# Reshaping a nanobody against a Segatella copri AAA domain-containing protein

The starting design is a 116-residue nanobody modelled against a largely hydrophobic surface of an AAA domain-containing protein from Segatella copri.

Target sequence, possibly one domain of the protein: MFNRIIIQELKQWRAKKDRKPLIMLGARQVGKTSVLQKFGEEYFEHCAYFSLNEEEGVCDIFRKTKNPLQIIEQLSYLTSEPILPQKTLLILDEIQDCPEAISAMKYFCEKTPEYVVACAGSLLGLAFGHQGFSFFLIIFNEKKDIWVKRGEEWVKR

Starting nanobody: EVQLVESGGGLVQAGGSLRLFCAASGFTFSRYHMAWLRQAPGKRREWVALILLDGSTEYADSVKDRFTISRDNAKNTVSLQMNSLKPEDTAIYFCARFLDLDDILWGQGTQVTVSS

Co-folded model of the target and the binder:
Amino acid sequence: MFNRIIIQELKQWRAKKDRKPLIMLGARQVGKTSVLQKFGEEYFEHCAYFSLNEEEGVCDIFRKTKNPLQIIEQLSYLTSEPILPQKTLLILDEIQDCPEAISAMKYFCEKTPEYVVACAGSLLGLAFGHQGFSFFLIIFNEKKDIWVKRGEEWVKR
Amino acid sequence: EVQLVESGGGLVQAGGSLRLFCAASGFTFSRYHMAWLRQAPGKRREWVALILLDGSTEYADSVKDRFTISRDNAKNTVSLQMNSLKPEDTAIYFCARFLDLDDILWGQGTQVTVSS
């Protein structure tokens, strides 16, 4: 049930005309990472995964530049997965450990929307100050209840 | 006009307890996730506790098992019971309405000071 509902939301998100970067926030051990990786395996040619709390060099890339193409170029050196427009799901996990990566998502949306980016992390770990940008936002609790932000409303799935 | 008014702060000895209150007005309270945030001197504002529309709760690791968030949709209030207080809990505590990562509204806050 949980994985099926999330996959349905991810498919709808991927199909959106003016798709924003996705962010999945919630309790530990609800399977955020595995669901995103499963989605990447089933619906994309490639899936590039980065954990921002375990890969210190990854966050340094976001600290040095906000230019999406420069970020993608540098990330490509750190993985064997191709990072290609439309064909790669770029997963940024533990996003709360790199506020600079969160801030960069605005520029991915505005300048390189052809790159498909999904973030995951903990809401209670996020720093404040992410101004002027709205994600495709999914929140879960430890009971695996799913809340999706739609316009001005929260919808429980 | 949207308003969030916090109260119940004060000076307390380490190991003591306080209960904070938040009165909300000017919006449909029952449609929002609610939270408590805090900001210590020289530090960034951080999440303390979250209460979702269905009443489920999440807590920062540093306060888990010591703090309890609750809401009363009939009274448009949020509260935070704080037990076993430590000097590192010293901060301004803010009640917050959460709609989106770039749409978090908080009040003026209430000071909590925990002496050692």
């Amino acid at each position: 049930m949980f994985n099926r509902i999330i996959i349905q939301e991810l498919k709808q998100w991927r199909a959106k005309k003016d798709r924003k970067p996705l962010i999945m926030l919630g309790a530990r051990q609800v399977g955020k990472t595995s669901v995103l990786q499963k989605f990447g395996e089933e619906y994309f040619e490639h899936c590039a995964y980065f954990s921002l709390n375990e890969e210190e060099g990854v966050c340094d890339i976001f600290r040095k530049t906000k230019n999406p193409l420069q970020i993608i170029e540098q990330l490509s050196y750190l993985t064997s997965e191709p990072i290609l427009p439309q064909k790669t799901l770029l997963i940024l996990d533990e996003i709360q450990d790199c506020p600079e990566a969160i801030s960069a998502m605005k520029y991915f949306c505005e300048k390189t929307p052809e790159y498909v980016v999904a973030c995951a992390g903990s809401l209670l770990g996020l720093a404040f100050g992410h101004q002027g940008f709205s994600f495709f936002l999914i929140i879960f609790n430890e009971k695996k209840d799913i809340w999706v932000k739609r316009g001005e409303e929260w919808v429980k799935r | 006009e949207v308003q969030l008014v916090e109260s119940g702060g004060g000076l307390v000895q380490a190991g003591g307890s306080l209960r904070l209150f938040c009165a909300a007005s000017g919006f449909t309270f029952s449609r929002y996730h609610m939270a408590w945030l805090r900001q210590a001197p020289g530090k960034r504002r951080e999440w303390v506790a979250l209460i979702l529309l269905d009443g489920s709760t999440e807590y920062a690791d540093s306060v888990k098992d010591r703090f309890t968030i609750s809401r009363d949709n009939a009274k448009n209030t949020v509260s935070l019971q704080m037990n076993s207080l430590k000097p590192e809990d010293t901060a301004i505590y803010f009640c917050a309405r959460f709609l989106d990562l770039d749409d978090i509204l908080w009040g003026q806050g209430t000071q909590v000071t925990v002496s050692s």

Residues are numbered sequentially along each chain, with no antibody scheme. All structures and outcomes here come from computation, and none from experiment.

The nanobody's CDR1 and CDR2 loops meet target Trp147, while CDR3 reaches target Leu123, Ile139, Lys149 and Trp154. The framework joins in too, with binder Leu37, Arg45 and Trp47 gathered around target Phe128.

## Trial 1: L52Y

Q: Binder Leu52 in CDR2 only grazes target Asn141 and Trp147. What does tyrosine do here?

A: Computed binding goes up, and the L52Y variant becomes the running best. In a shifted pose, Tyr52 lies against target Leu123 and Ile139 and hydrogen-bonds to the Gly26 backbone. The larger side chain probably fills space that leucine leaves open.

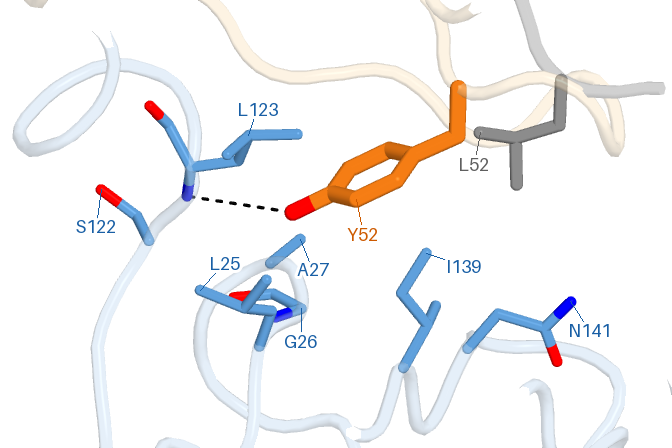
L52Y, with the old side chain in gray, the new one in orange and target residues, including Gly26, Leu123 and Ile139, in blue. In every panel, a dashed line is a polar contact in that particular model; the text goes by what most predictions agree on, which may be fewer bonds.

## Trial 2: H33N

Q: In CDR1, binder His33 touches target Leu123 and Trp154 and hydrogen-bonds to the latter. How does asparagine compare?

A: It comes out far behind in the prediction and is dropped. Asn33 keeps only the Leu123 contact, and binder Glu58 loses its hydrogen bond to that residue's backbone. A small amide seems a poor substitute for a ring beside the target's tryptophan.

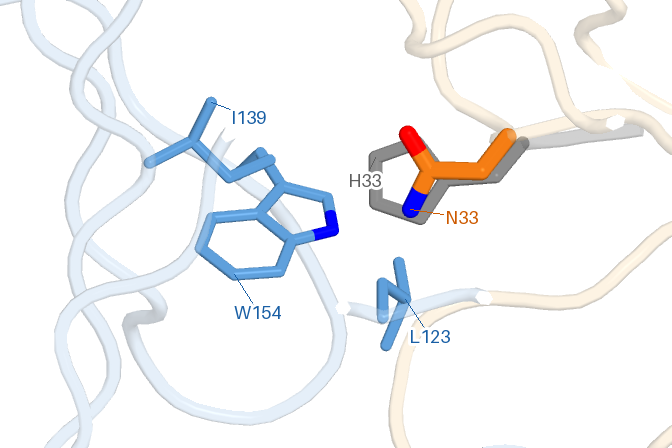
H33N beside target Leu123, Ile139 and Trp154.

## Trial 3: D100A

Q: Binder Asp100 in CDR3 forms a salt bridge with target Lys149. What follows from replacing it with alanine?

A: Computed binding falls sharply, so Asp100 stays. Ala100 hardly reaches target Leu137 and Lys149, the pose moves, and binder Trp47 parts from target Phe128. The charge pair may help hold CDR3 in place.

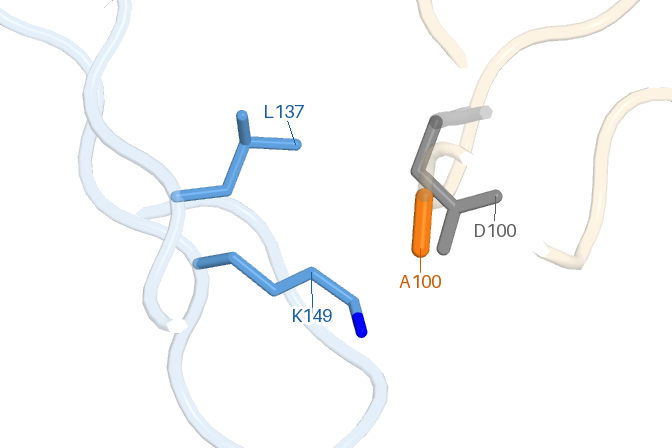
D100A with target Leu137 and Lys149.

## Trial 4: D100L

Q: Leucine is closer to aspartate in size. How does it fare in place of binder Asp100, the partner of target Lys149?

A: This replacement lands far behind in the prediction and is discarded. No reliable pose emerges, so there are no contacts to read. Together with the alanine result, it suggests that hydrophobic bulk cannot stand in for the charge.

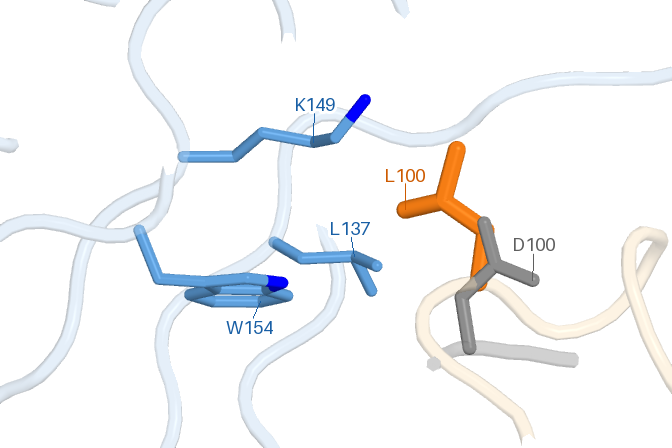
D100L near target Leu137, Lys149 and Trp154.

## Trial 5: E58R

Q: Binder Glu58 in CDR2 touches target Ala27, Ser122 and Leu124 and hydrogen-bonds to the backbone of Leu123 and Leu124. What happens with arginine?

A: Computed binding goes down steeply, and Glu58 is kept. The model cannot place this variant with confidence. A plausible reason is that a carboxylate can accept hydrogen bonds from backbone amides, whereas the longer, positive arginine side chain is a donor.

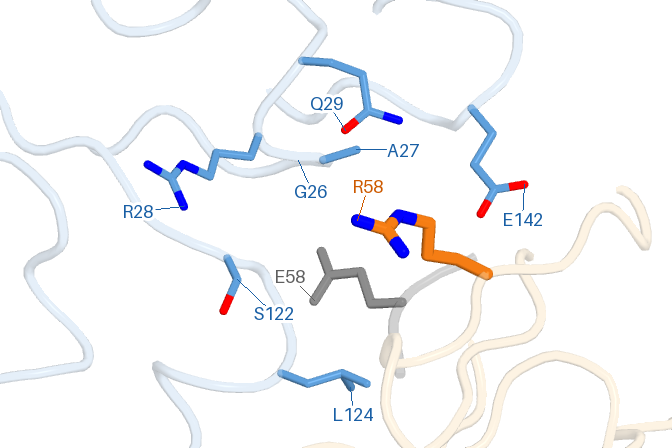
E58R among target Ala27, Ser122, Leu124 and Glu142.

## Trial 6: Y52G and F98W

Q: Binder Tyr52 meets target Gly26, Leu123 and Ile139, while Phe98 in CDR3 rests on target Leu123 and Ala127. What if they become glycine and tryptophan, respectively?

A: The pair trails the running best by a wide margin in the prediction and is set aside. No dependable pose is found. Glycine removes a packing ring and tryptophan may crowd its neighbours, but their effects cannot be separated.

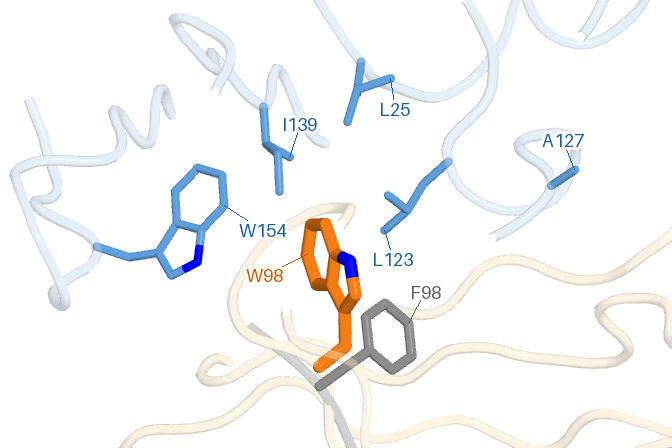
F98W with target Leu123, Ala127, Ile139 and Trp154.

## Trial 7: Y52A and D100E

Q: Alanine replaces binder Tyr52, which contacts target Gly26, Leu123 and Ile139, and glutamate replaces binder Asp100, which pairs with target Lys149. How does the design respond?

A: Computed binding drops a long way, and neither replacement is kept. The pose is uncertain. Glutamate preserves the charge, so the cause could be its extra length, the missing tyrosine ring, or both.

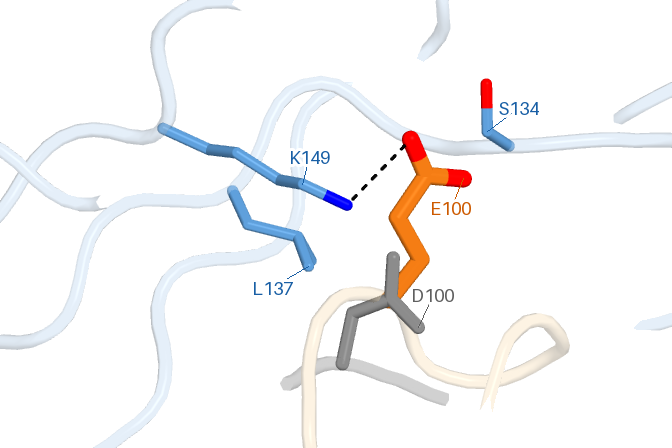
D100E near target Ser134, Leu137 and Lys149.

## Trial 8: L99F

Q: Binder Leu99 in CDR3 lies against target Lys149, Glu152 and Trp154, and its backbone hydrogen-bonds to Trp154. What does phenylalanine change?

A: Computed binding is about level, so the running best retains Leu99. Phe99 preserves those contacts and adds target Glu153. Extra hydrophobic surface apparently offers little among these mostly charged neighbours.

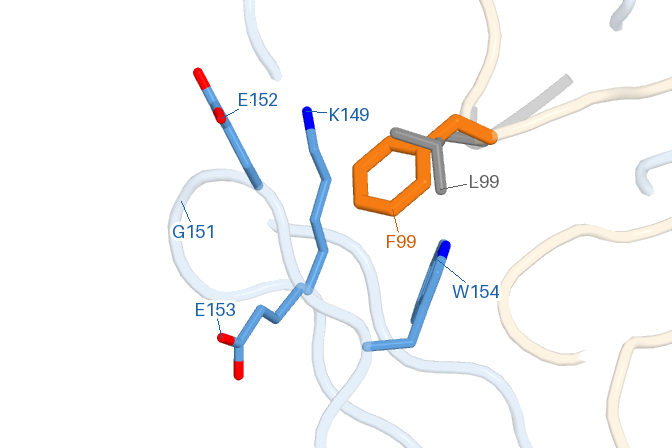
L99F beside target Lys149, Glu152, Glu153 and Trp154.

## Trial 9: D102L

Q: In CDR3, binder Asp102 touches target Gln131 and hydrogen-bonds to its backbone. Where does leucine leave the design?

A: It comes out behind in the prediction and is not carried forward. Leu102 settles against target His130 and Phe135, the pose shifts, and binder His33 loses its hydrogen bond to target Trp154. The new packing probably does not repay the lost polar contacts.

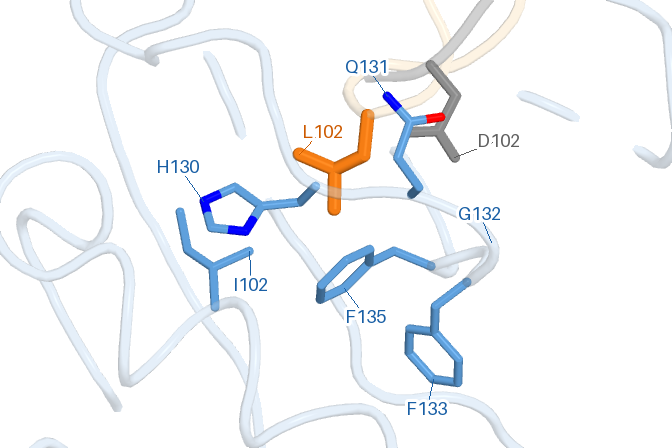
D102L with target His130, Gln131 and Phe135.

## Trial 10: L53R and L101F

Q: Binder Leu53 in CDR2 leans on target Trp147 and Trp154, and Leu101 in CDR3 on target Leu126 and Phe135. What do arginine at 53 and phenylalanine at 101 bring?

A: A large fall in computed binding leaves both leucines in place. The variant has no trustworthy pose. Either a charge at one hydrophobic site or a bulkier ring at the other could be responsible.

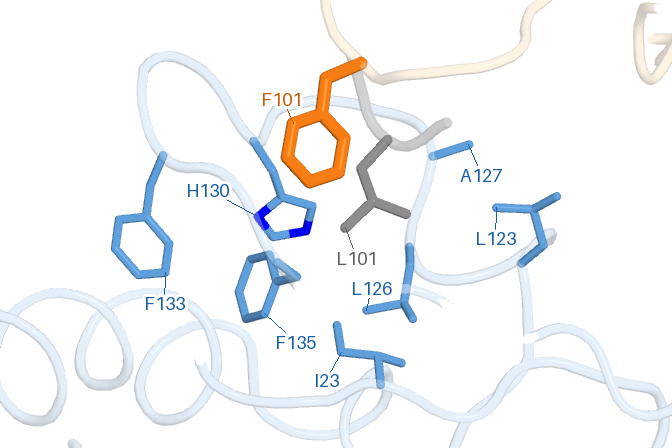
L101F laid onto the earlier design's pose, near target Leu126 and Phe135.

## Trial 11: H33F and L99H

Q: Binder His33 contacts target Leu123 and Trp154, and binder Leu99 contacts target Lys149, Glu152 and Trp154. What is the effect of phenylalanine at 33 with histidine at 99?

A: The pair comes out ahead in the prediction, and both join L52Y in the running best. Phe33 sits against target Trp147 and Trp154. His99 hydrogen-bonds to target Glu152 and, through its own backbone, to Lys149 and Trp154. As the pose shifts, binder Arg45 regains target Phe128, while binder Tyr52 loses its bond to target Gly26. Aromatic packing and a better polar match may both help, though neither replacement is tested alone.

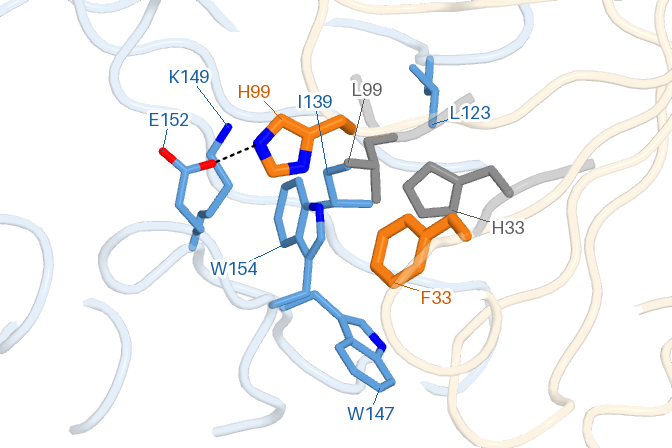
H33F and L99H with target Trp147, Lys149, Glu152 and Trp154.

## Trial 12: R31Q and D102G

Q: Binder Arg31 in CDR1 just brushes target Glu153 and Trp154. Binder Asp102 now touches target Gly132 and Phe133, hydrogen-bonding to the latter's backbone. How do glutamine at 31 and glycine at 102 fare?

A: Computed binding goes down, and the running best stands. Gln31 meets target Glu153 and bonds to the Trp154 backbone, while Gly102 bonds backbone to backbone with target Gly132 and Phe133. However, binder His99 loses its hydrogen bond to target Glu152. A more flexible CDR3 or the lost positive charge near Glu153 may outweigh the gains.

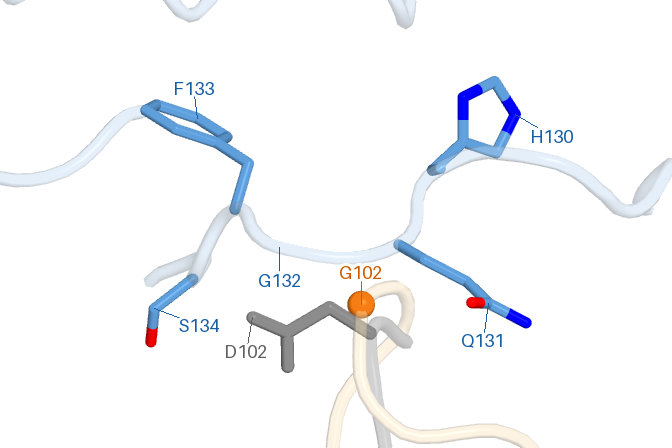
D102G beside target Gly132, Phe133 and Ser134.

## Trial 13: L50I and F98Y

Q: Binder Leu50 in CDR2 skims target Leu123 and Leu124, and binder Phe98 presses on target Leu123 and Ile139. What comes of isoleucine at 50 and tyrosine at 98?

A: The prediction puts this variant far behind, so it is dropped. Ile50 engages both target leucines, but Tyr98 loses Ile139, and binder Leu37, Arg45 and Trp47 all leave target Phe128. A hydroxyl in a hydrophobic site may be costly, although isoleucine's different branching could also contribute.

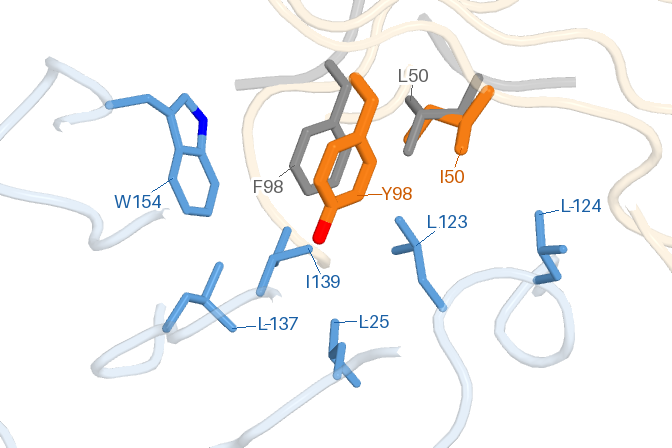
L50I and F98Y with target Leu123, Leu124 and Ile139.

## Trial 14: L50F

Q: What happens when binder Leu50, in only light contact with target Leu123 and Leu124, becomes phenylalanine?

A: Computed binding rises, and L50F enters the running best. Phe50 rests against target Leu123, probably because its ring spans a gap that leucine leaves.

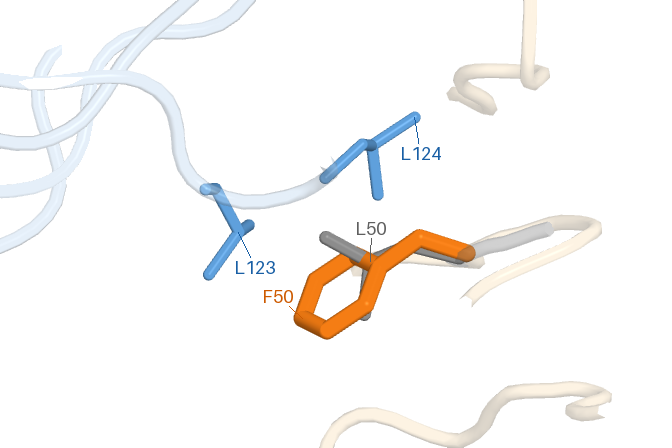
L50F beside target Leu123 and Leu124.

## Trial 15: Y52F and F98Q

Q: Binder Tyr52 now touches target Ile139, Asn141 and Trp147, and binder Phe98 touches target Leu137, Ile139 and Trp154. How do phenylalanine at 52 and glutamine at 98 compare?

A: They come out far behind in the prediction, and neither is kept. Phe52 holds the tyrosine's contacts and adds target Leu123, but Gln98 finds no lasting partner, and binder Arg45 and Trp47 lose target Phe128. Losing the ring at 98 is the likelier cause, though this trial does not isolate it.

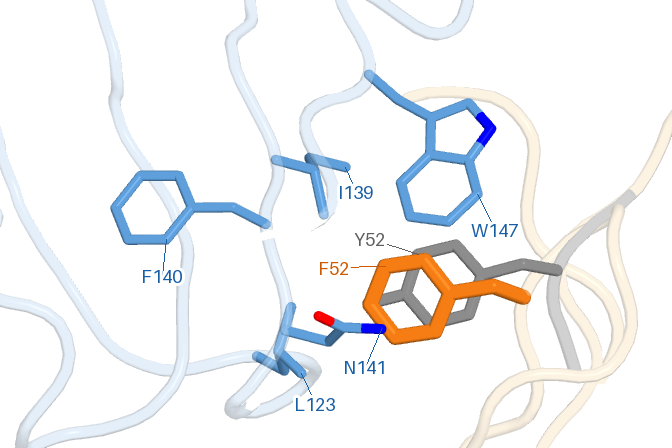
Y52F among target Leu123, Ile139, Asn141 and Trp147.

## The final design: H33F, L50F, L52Y and L99H

The best design overall comes from trial 14. It is far ahead of the start in the prediction, and its interface is modelled with confidence.

Final nanobody: EVQLVESGGGLVQAGGSLRLFCAASGFTFSRYFMAWLRQAPGKRREWVAFIYLDGSTEYADSVKDRFTISRDNAKNTVSLQMNSLKPEDTAIYFCARFHDLDDILWGQGTQVTVSS

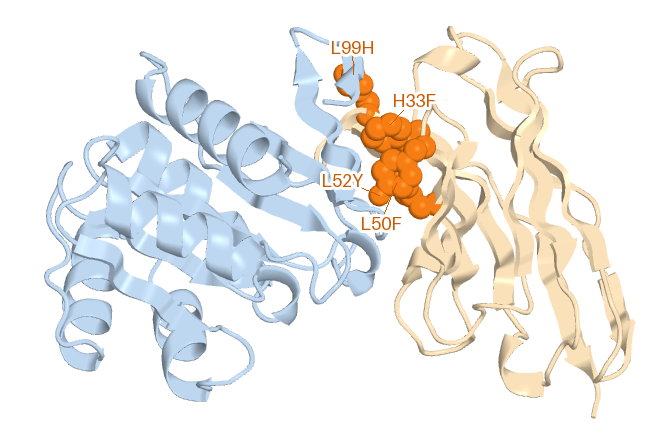
The whole final complex, with the target in pale blue, the binder in pale orange and the side chains that differ from the start as orange spheres.

## What this target wants from a binder

The predictions favor aromatic side chains over the target's hydrophobic patch of Leu123, Ile139, Trp147 and Trp154. Binder Phe50 and Tyr52 each help as single replacements, while the case for Phe33 and Phe98 rests on contacts and paired changes. Binder Leu53 and Leu101 extend the packing, and framework Leu37, Arg45 and Trp47 hold target Phe128.

Around this core, the predictions favor matched polar groups on the binder: Asp100 for target Lys149, Glu58 for the target backbone, Asp102 beside the target's Phe133 loop, and possibly His99 for target Glu152.

They argue against a small amide at binder position 33, reversing the charge at 58, and trading the aspartates at 100 or 102 for hydrophobic side chains. Every variant that alters Phe98 or Tyr52 also falls far behind in computed binding, though always with two replacements at once. New contacts alone are a poor guide, since several variants gain them while losing their hold elsewhere.